# Editing a nanobody against a bacterial cupin

The starting design is a nanobody that rests all three of its binding loops, CDR1 to CDR3, on a bacterial cupin domain-containing protein.

Target: MDVKFFEFDKLPFEKVTDKVYRHYVWGEKIMLVYFKLEKGAIVPEHHHPNEQVTYILKGSVEVTTQGKKYVVKQGEVLILPANVPHRFEALEDCIDLDVFSPPRQDWLDGTDSYLKK

Starting nanobody: QVQLQESGGGLVQPGGSLRLSCAASGRTDDIKPMGWFRQAPGKGREFVASIHWAYGIIDYTDSVKGRFTISRDNAKNTMYLQMNNLKPEDTATYYCARSAGPLRRIRESKVDHWGQGTQVTVSS

Predicted structure:
């Protein structure tokens, strides 16, 4: 893969679901994601094979995982191992910077499965 | 507010060539794939070619590989489909399309903007 340069903050948002917006870039082994979450946004409980680092740049989110709740605030990081189920709720308007390793193949292929009924 | 306008369709004999153009008005993003779909009379719309400019990913449906070439001129904000060695089964309305999100390749269910279509007819 060649060197890629992006003006990350200027990439257009995709609306994922109500109150949840994202844009992302990926390399061979890592995906970087900018999430914009409006107050009250919910990412339903799901899991994926990717290790996830969640770094809150603005606001706060409540993360429910393995029977525990974490309130992750600005400047704080939560690391979610592969396949650990988790649910996010934005307690206020948030900017959430996520890293996935490997890149989310379901996003790149358009087959996101965490929205199953 | 993106609008897509195709041009370059027409009538051509088997073995001939055409170049389709898709001019985009408004801002387009390198991170979202664009592509071409086609629809023959009485058939569903099918994928033809996809280009992801930011990652340099190009993909074709099997029946056009080696005959069609997708490209993009960023300075003109225009996508092209060069169609060589045309066959009667290539007869269809060709649509340019833009993906809603930054997928690896364009998928019909994820298109947020379609052109109006340009007719390609391959007959003797």
């Amino acid at each position: 893969m060649d060197v890629k340069f992006f003006e990350f903050d200027k990439l257009p948002f995709e609306k994922v679901t109500d109150k949840v917006y994202r844009h992302y870039v990926w390399g061979e082994k890592i995906m970087l994601v900018y999430f914009k979450l409006e107050k009250g946004a919910i990412v339903p409980e799901h899991h994926h094979p990717n290790e996830q680092v969640t770094y809150i740049l603005k606001g706060s989110v409540e993360v429910t995982t393995q029977g525990k709740k974490y309130v992750v605030k600005q400047g704080e990081v939560l690391i979610l191992p592969a396949n650990v189920p988790h649910r996010f709720e934005a307690l206020e308007d948030c900017i959430d910077l996520d890293v996935f390793s490997p890149p989310r193949q379901d996003w790149l292929d358009g087959t996101d499965s965490y929205l199953k009924k | 507010q993106v609008q897509l306008q195709e041009s370059g369709g027409g009538l051509v004999q088997p073995g001939g060539s055409l170049r389709l153009s898709c001019a985009a008005s408004g801002r387009t993003d390198d991170i979202k794939p664009m592509g071409w779909f086609r629809q023959a009379p009485g058939k569903g719309r099918e994928f033809v070619a996809s280009i992801h400019w930011a990652y340099g990913i190009i993909d074709y449906t099997d029946s056009v590989k080696g005959r069609f070439t997708i490209s993009r001129d960023n300075a003109k904000n225009t996508m092209y489909l060069q169609m060589n060695n045309l066959k009667p089964e290539d007869t269809a309305t060709y649509y340019c399309a833009r993906s809603a999100g930054p997928l690896r390749r364009i998928r019909e269910s994820k298109v947020d903007h379609w052109g109006q279509g340009t007719q390609v007819t391959v007959s003797s």

Nothing here was measured: every structure and outcome is a computer prediction. Residues are numbered sequentially along each chain, without an antibody numbering scheme.

The binder's CDR1 gathers around target P12. In CDR2, binder H52, A54 and Y55 cover the target's aromatic F6 and W26. In CDR3, binder P102 lies against target Y24, while binder R104 reaches target L108 and D109. Each variant is built on the best design so far, called the reference.

## 1. R104D

Q: What does reversing a CDR3 charge with R104D do?

A: Predicted binding is far weaker, and the edit is dropped. The arginine forms a salt bridge with target D109, rests on target L108 and shares a backbone hydrogen bond with it. The aspartate variant cannot be placed reliably, perhaps because two negative charges would now face each other.

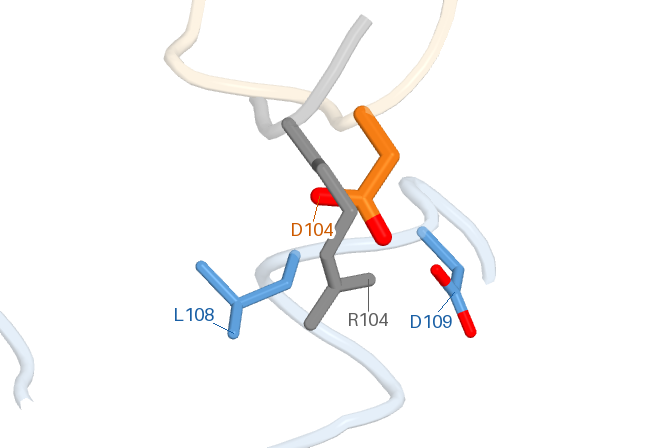
R104D laid onto the reference pose near target L108 and D109, with the old side chain gray, the new one orange and target residues blue. Each close-up shows one of several predicted models, with close polar atoms joined by dashes; the text goes by what most predictions agree on, which may be fewer bonds.

## 2. A54F

Q: How does a larger side chain fare in CDR2, with A54F?

A: It ranks worse, so alanine stays. Its methyl group touches target F6, whereas phenylalanine leaves the pose uncertain. There may be too little room for a ring.

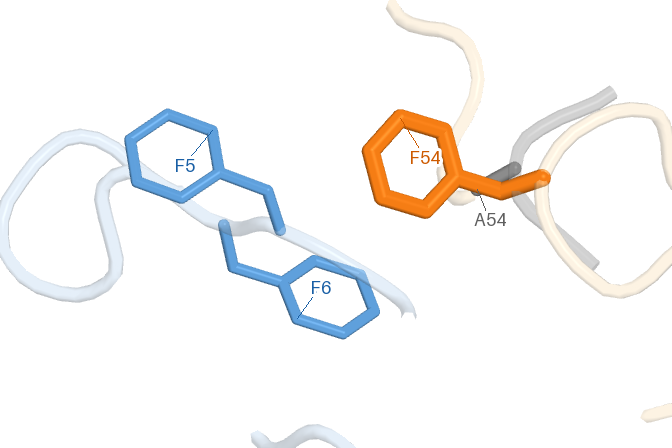
A54F with target F5 and F6.

## 3. L103M

Q: What follows from L103M in CDR3?

A: Predicted affinity rises, and this variant becomes the reference. Leucine only grazes the target, but methionine settles against target L108, plausibly because its unbranched chain is more flexible. Binder Y55 also reaches target M1, and binder K110 gains a salt bridge to target D112, though binder R107 loses a hydrogen bond.

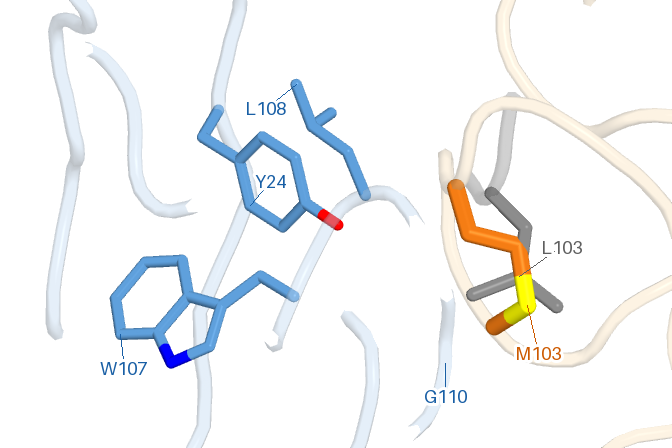
L103M with target Y24, W107, L108 and G110.

## 4. H52L

Q: What happens when H52L removes a polar ring from CDR2?

A: The edit is predicted to strengthen binding and is carried forward. Both side chains touch target W26, but nonpolar leucine may suit its broad ring better. Binder P102 adds contact with that tryptophan and a backbone hydrogen bond to target Y24, while binder M103 reaches target G110.

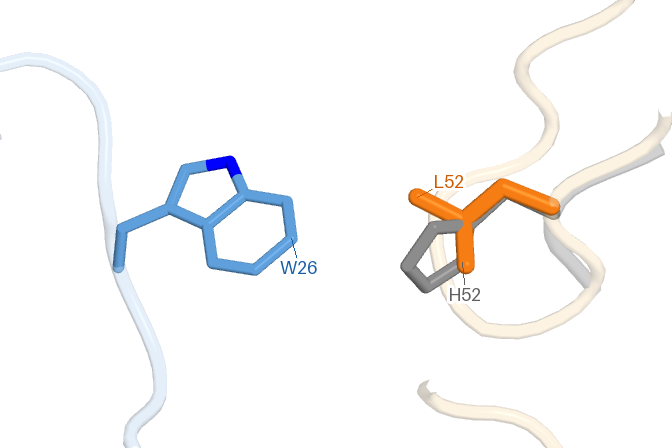
H52L beside target W26.

## 5. R104K

Q: How does lysine compare with arginine in R104K?

A: Predicted binding is about the same, so arginine remains. Lysine gives up a hydrogen bond that arginine now makes to target Q105, but preserves the packing and backbone bond with target L108. Either long, positive side chain seems to serve.

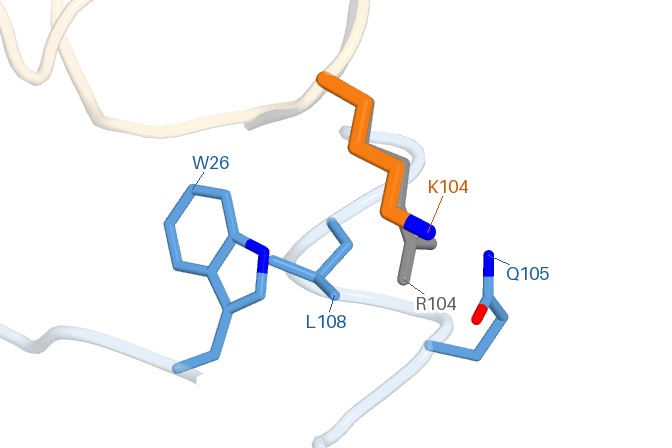
R104K with target W26, Q105 and L108.

## 6. Y55D and P102D

Q: What comes of adding acids to two loops, with Y55D and P102D?

A: The result is a large predicted loss, and neither is kept. In the reference, binder Y55 touches target M1, F6 and W26 and hydrogen-bonds to the W26 backbone, while binder P102 lies against target Y24 and W26. The variant has no dependable pose. Short, charged side chains probably suit this aromatic surface poorly, though the two effects cannot be separated.

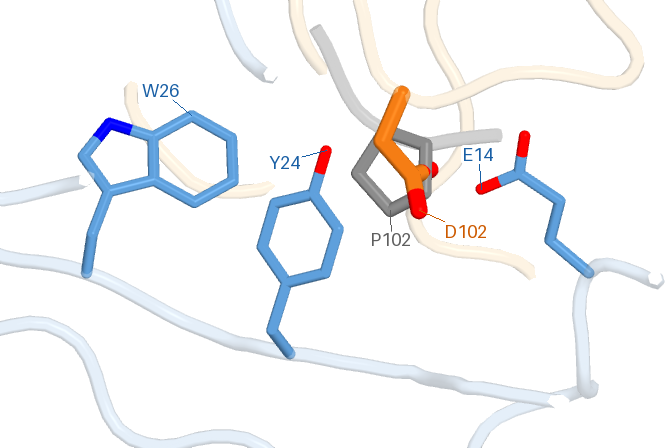
P102D with target E14, Y24 and W26.

## 7. Y55F

Q: What if Y55F removes only the tyrosine's hydroxyl?

A: Predicted affinity falls sharply, so tyrosine stays. Phenylalanine still covers target F6 and W26, but loses the hydrogen bond to the W26 backbone and the contact with target M1. Ring packing alone appears insufficient.

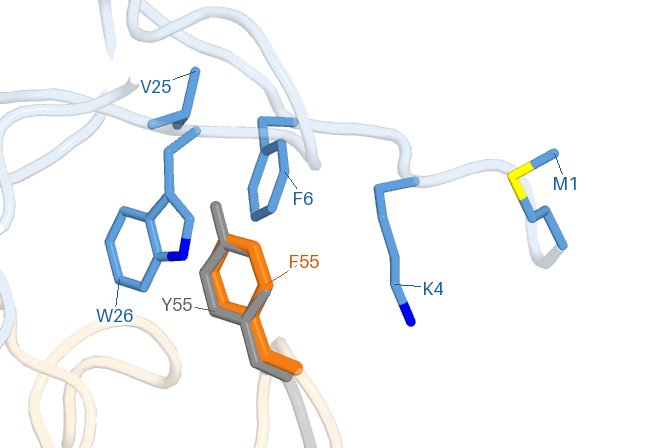
Y55F with target M1, F6 and W26.

## 8. L52Y

Q: How does an aromatic ring fare in CDR2, with L52Y?

A: It ranks far worse and is discarded. Unlike leucine, tyrosine holds no lasting contact with target W26, and binder M103 and K110 both lose touch with target G110. The bulkier ring may disturb how the nanobody sits.

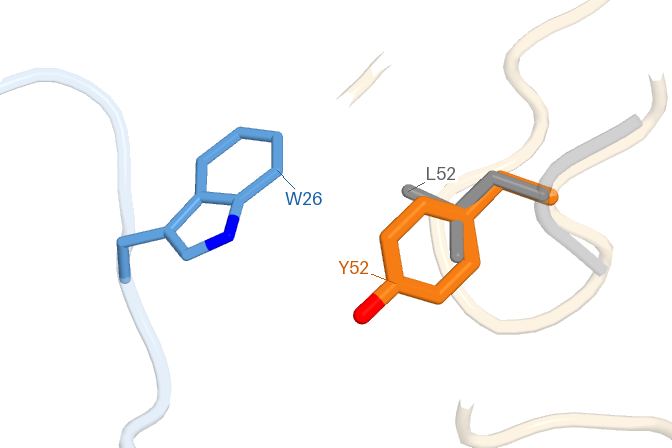
L52Y beside target W26.

## 9. M103L

Q: With CDR2 now changed, what does the reversal M103L do?

A: It is predicted to weaken binding, so methionine is retained. Methionine rests on target L108 and G110, which leucine merely brushes. The preference thus holds with either histidine or leucine at binder position 52.

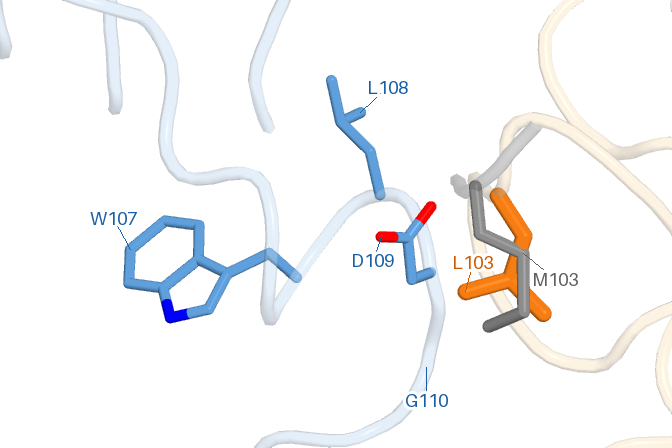
M103L with target W107, L108, D109 and G110.

## 10. Y55N and R104E

Q: What is the effect of pairing Y55N with R104E?

A: Predicted binding is much weaker, and both are dropped. No trustworthy pose emerges. Asparagine lacks the ring that covers target F6 and W26, and glutamate puts a negative charge where arginine meets target Q105 and L108, near acidic D109. Either edit, or both, could be responsible.

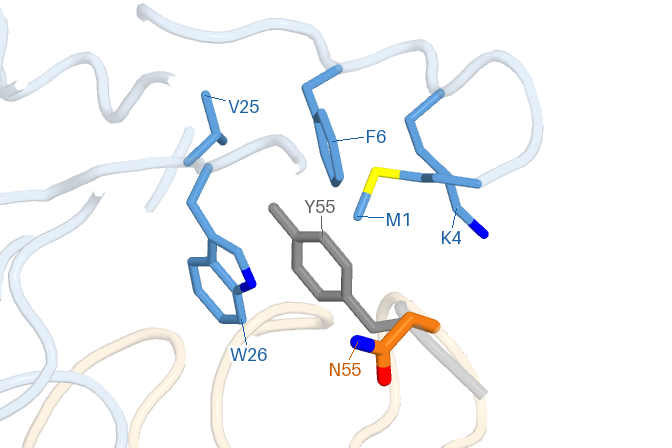
Y55N laid onto the reference pose, with target M1, F6 and W26.

## 11. L52I

Q: How does leucine's isomer compare, in L52I?

A: This is a predicted loss, so leucine stays. Isoleucine fails to maintain contact with target W26, and binder K110 loses a hydrogen bond to the backbone of target D112. Isoleucine is similarly nonpolar but branches closer to the backbone, suggesting that shape matters here.

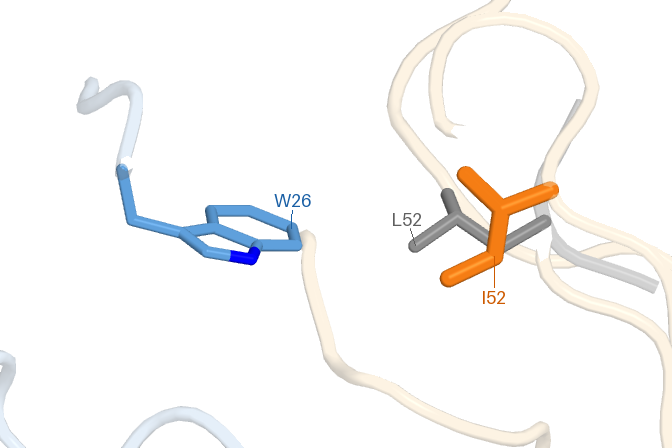
L52I beside target W26.

## 12. G101R

Q: What happens when G101R adds a long side chain to CDR3?

A: Predicted affinity hardly moves, and the reference stands. Glycine only skims target E14. Arginine lies against target E14 and W107, hydrogen-bonds to the W107 backbone and forms a salt bridge with target D112. However, it also approaches the target's positive R22, and binder K110 loses its bond to target D112. These costs may cancel the gains.

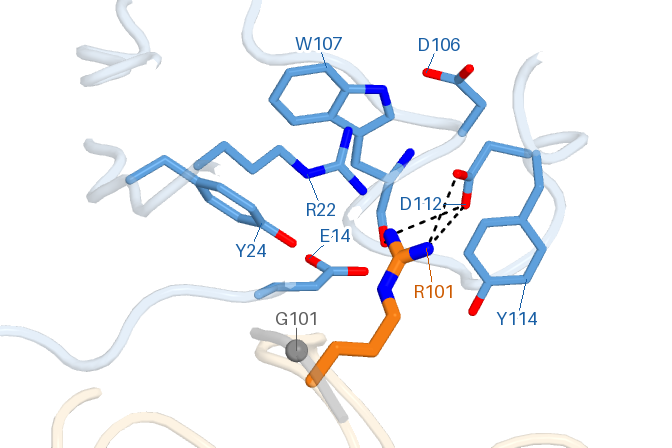
G101R with target E14, R22, W107 and D112.

## 13. K32Y and P102Q

Q: What do K32Y in CDR1 and P102Q in CDR3 do together?

A: Predicted binding is stronger, and both join the reference. Binder Y32, like the lysine before it, makes only glancing contact. Binder Q102 keeps proline's packing and backbone bond with target Y24, loses target W26, and adds hydrogen bonds to target E14 and the Y24 backbone. Elsewhere, binder I31 shifts from target F6 to L11, and binder M103 leaves target L108.

Glutamine offers a backbone NH and a side-chain amide, both absent from proline. That could explain the gain, but neither edit is tested alone.

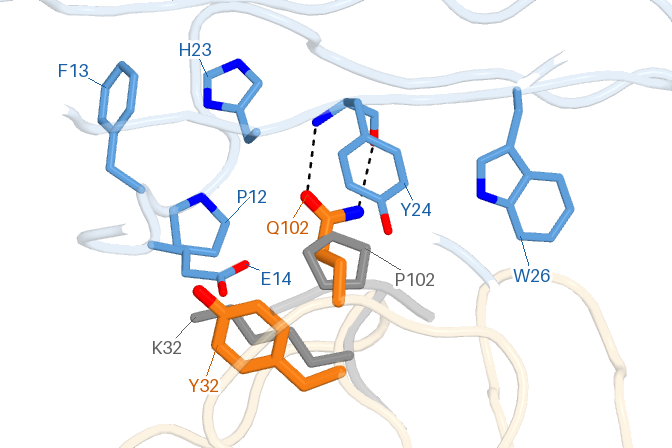
P102Q and K32Y with target P12, F13, E14 and Y24.

## 14. D29W

Q: What does swapping an acid for a large ring do in CDR1, with D29W?

A: The variant ranks about level and is not adopted. Both side chains lean on target P12, and the larger ring finds no further partner, suggesting a tolerant position.

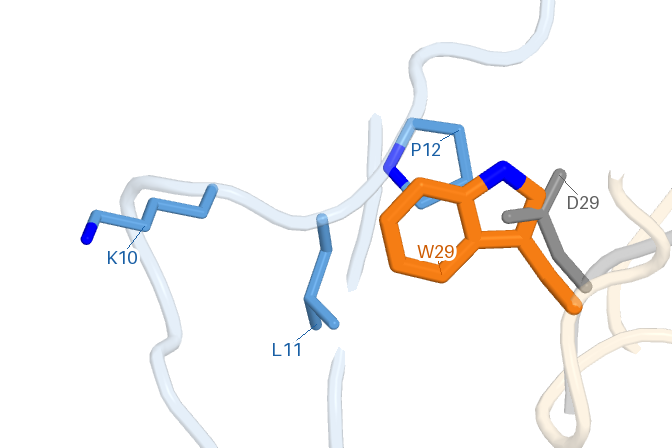
D29W with target K10, L11 and P12.

## 15. Y55R

Q: How does arginine compare with tyrosine in Y55R?

A: Predicted affinity falls steeply, and tyrosine is kept. Arginine preserves the packing on target F6 and W26 and the bond to the W26 backbone, so its own contacts do not explain the result. Losses elsewhere may contribute: binder A54 leaves target F6, and binder Q102 loses its bond to target E14.

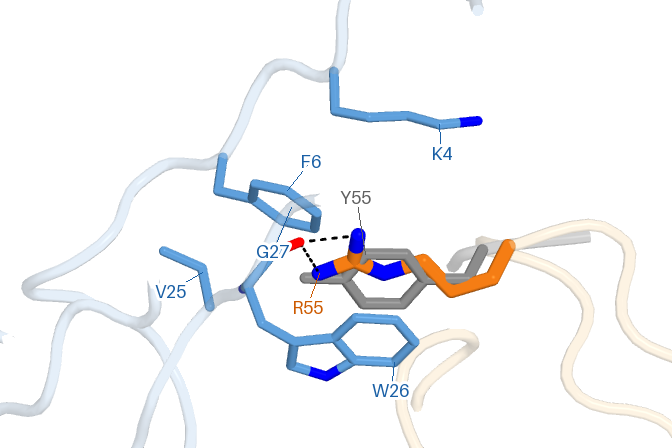
Y55R with target K4, F6 and W26.

## The resulting design

The best design carries K32Y, H52L, P102Q and L103M. Its predicted binding is far stronger than the starting design's, and its interface is modelled with confidence.

Final nanobody: QVQLQESGGGLVQPGGSLRLSCAASGRTDDIYPMGWFRQAPGKGREFVASILWAYGIIDYTDSVKGRFTISRDNAKNTMYLQMNNLKPEDTATYYCARSAGQMRRIRESKVDHWGQGTQVTVSS

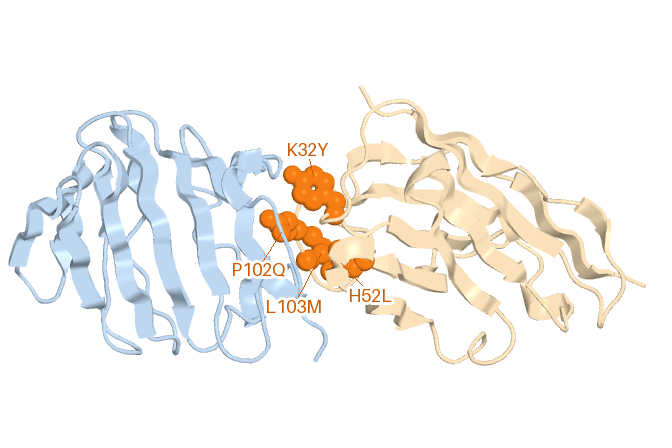
The final complex, with the target pale blue, the binder pale orange and side chains that differ from the start as orange spheres.

## What this target wants

Against target F6 and W26, the predictions favor a closely fitted CDR2: leucine at 52, a small alanine at 54 and tyrosine at 55, apparently for both its ring and its hydroxyl.

In CDR3, they favor flexible methionine at 103 and a long, positive side chain at 104, facing target L108 to G110. Hydrogen-bonding glutamine at binder 102 suits target E14 and Y24, at least when paired with binder Y32.

The predictions argue against an acid at binder 104, rings at 52 or 54, isoleucine at 52 and every tested replacement of Y55. Extra bulk at binder 29 or 101 brings no predicted gain, even where it adds contacts.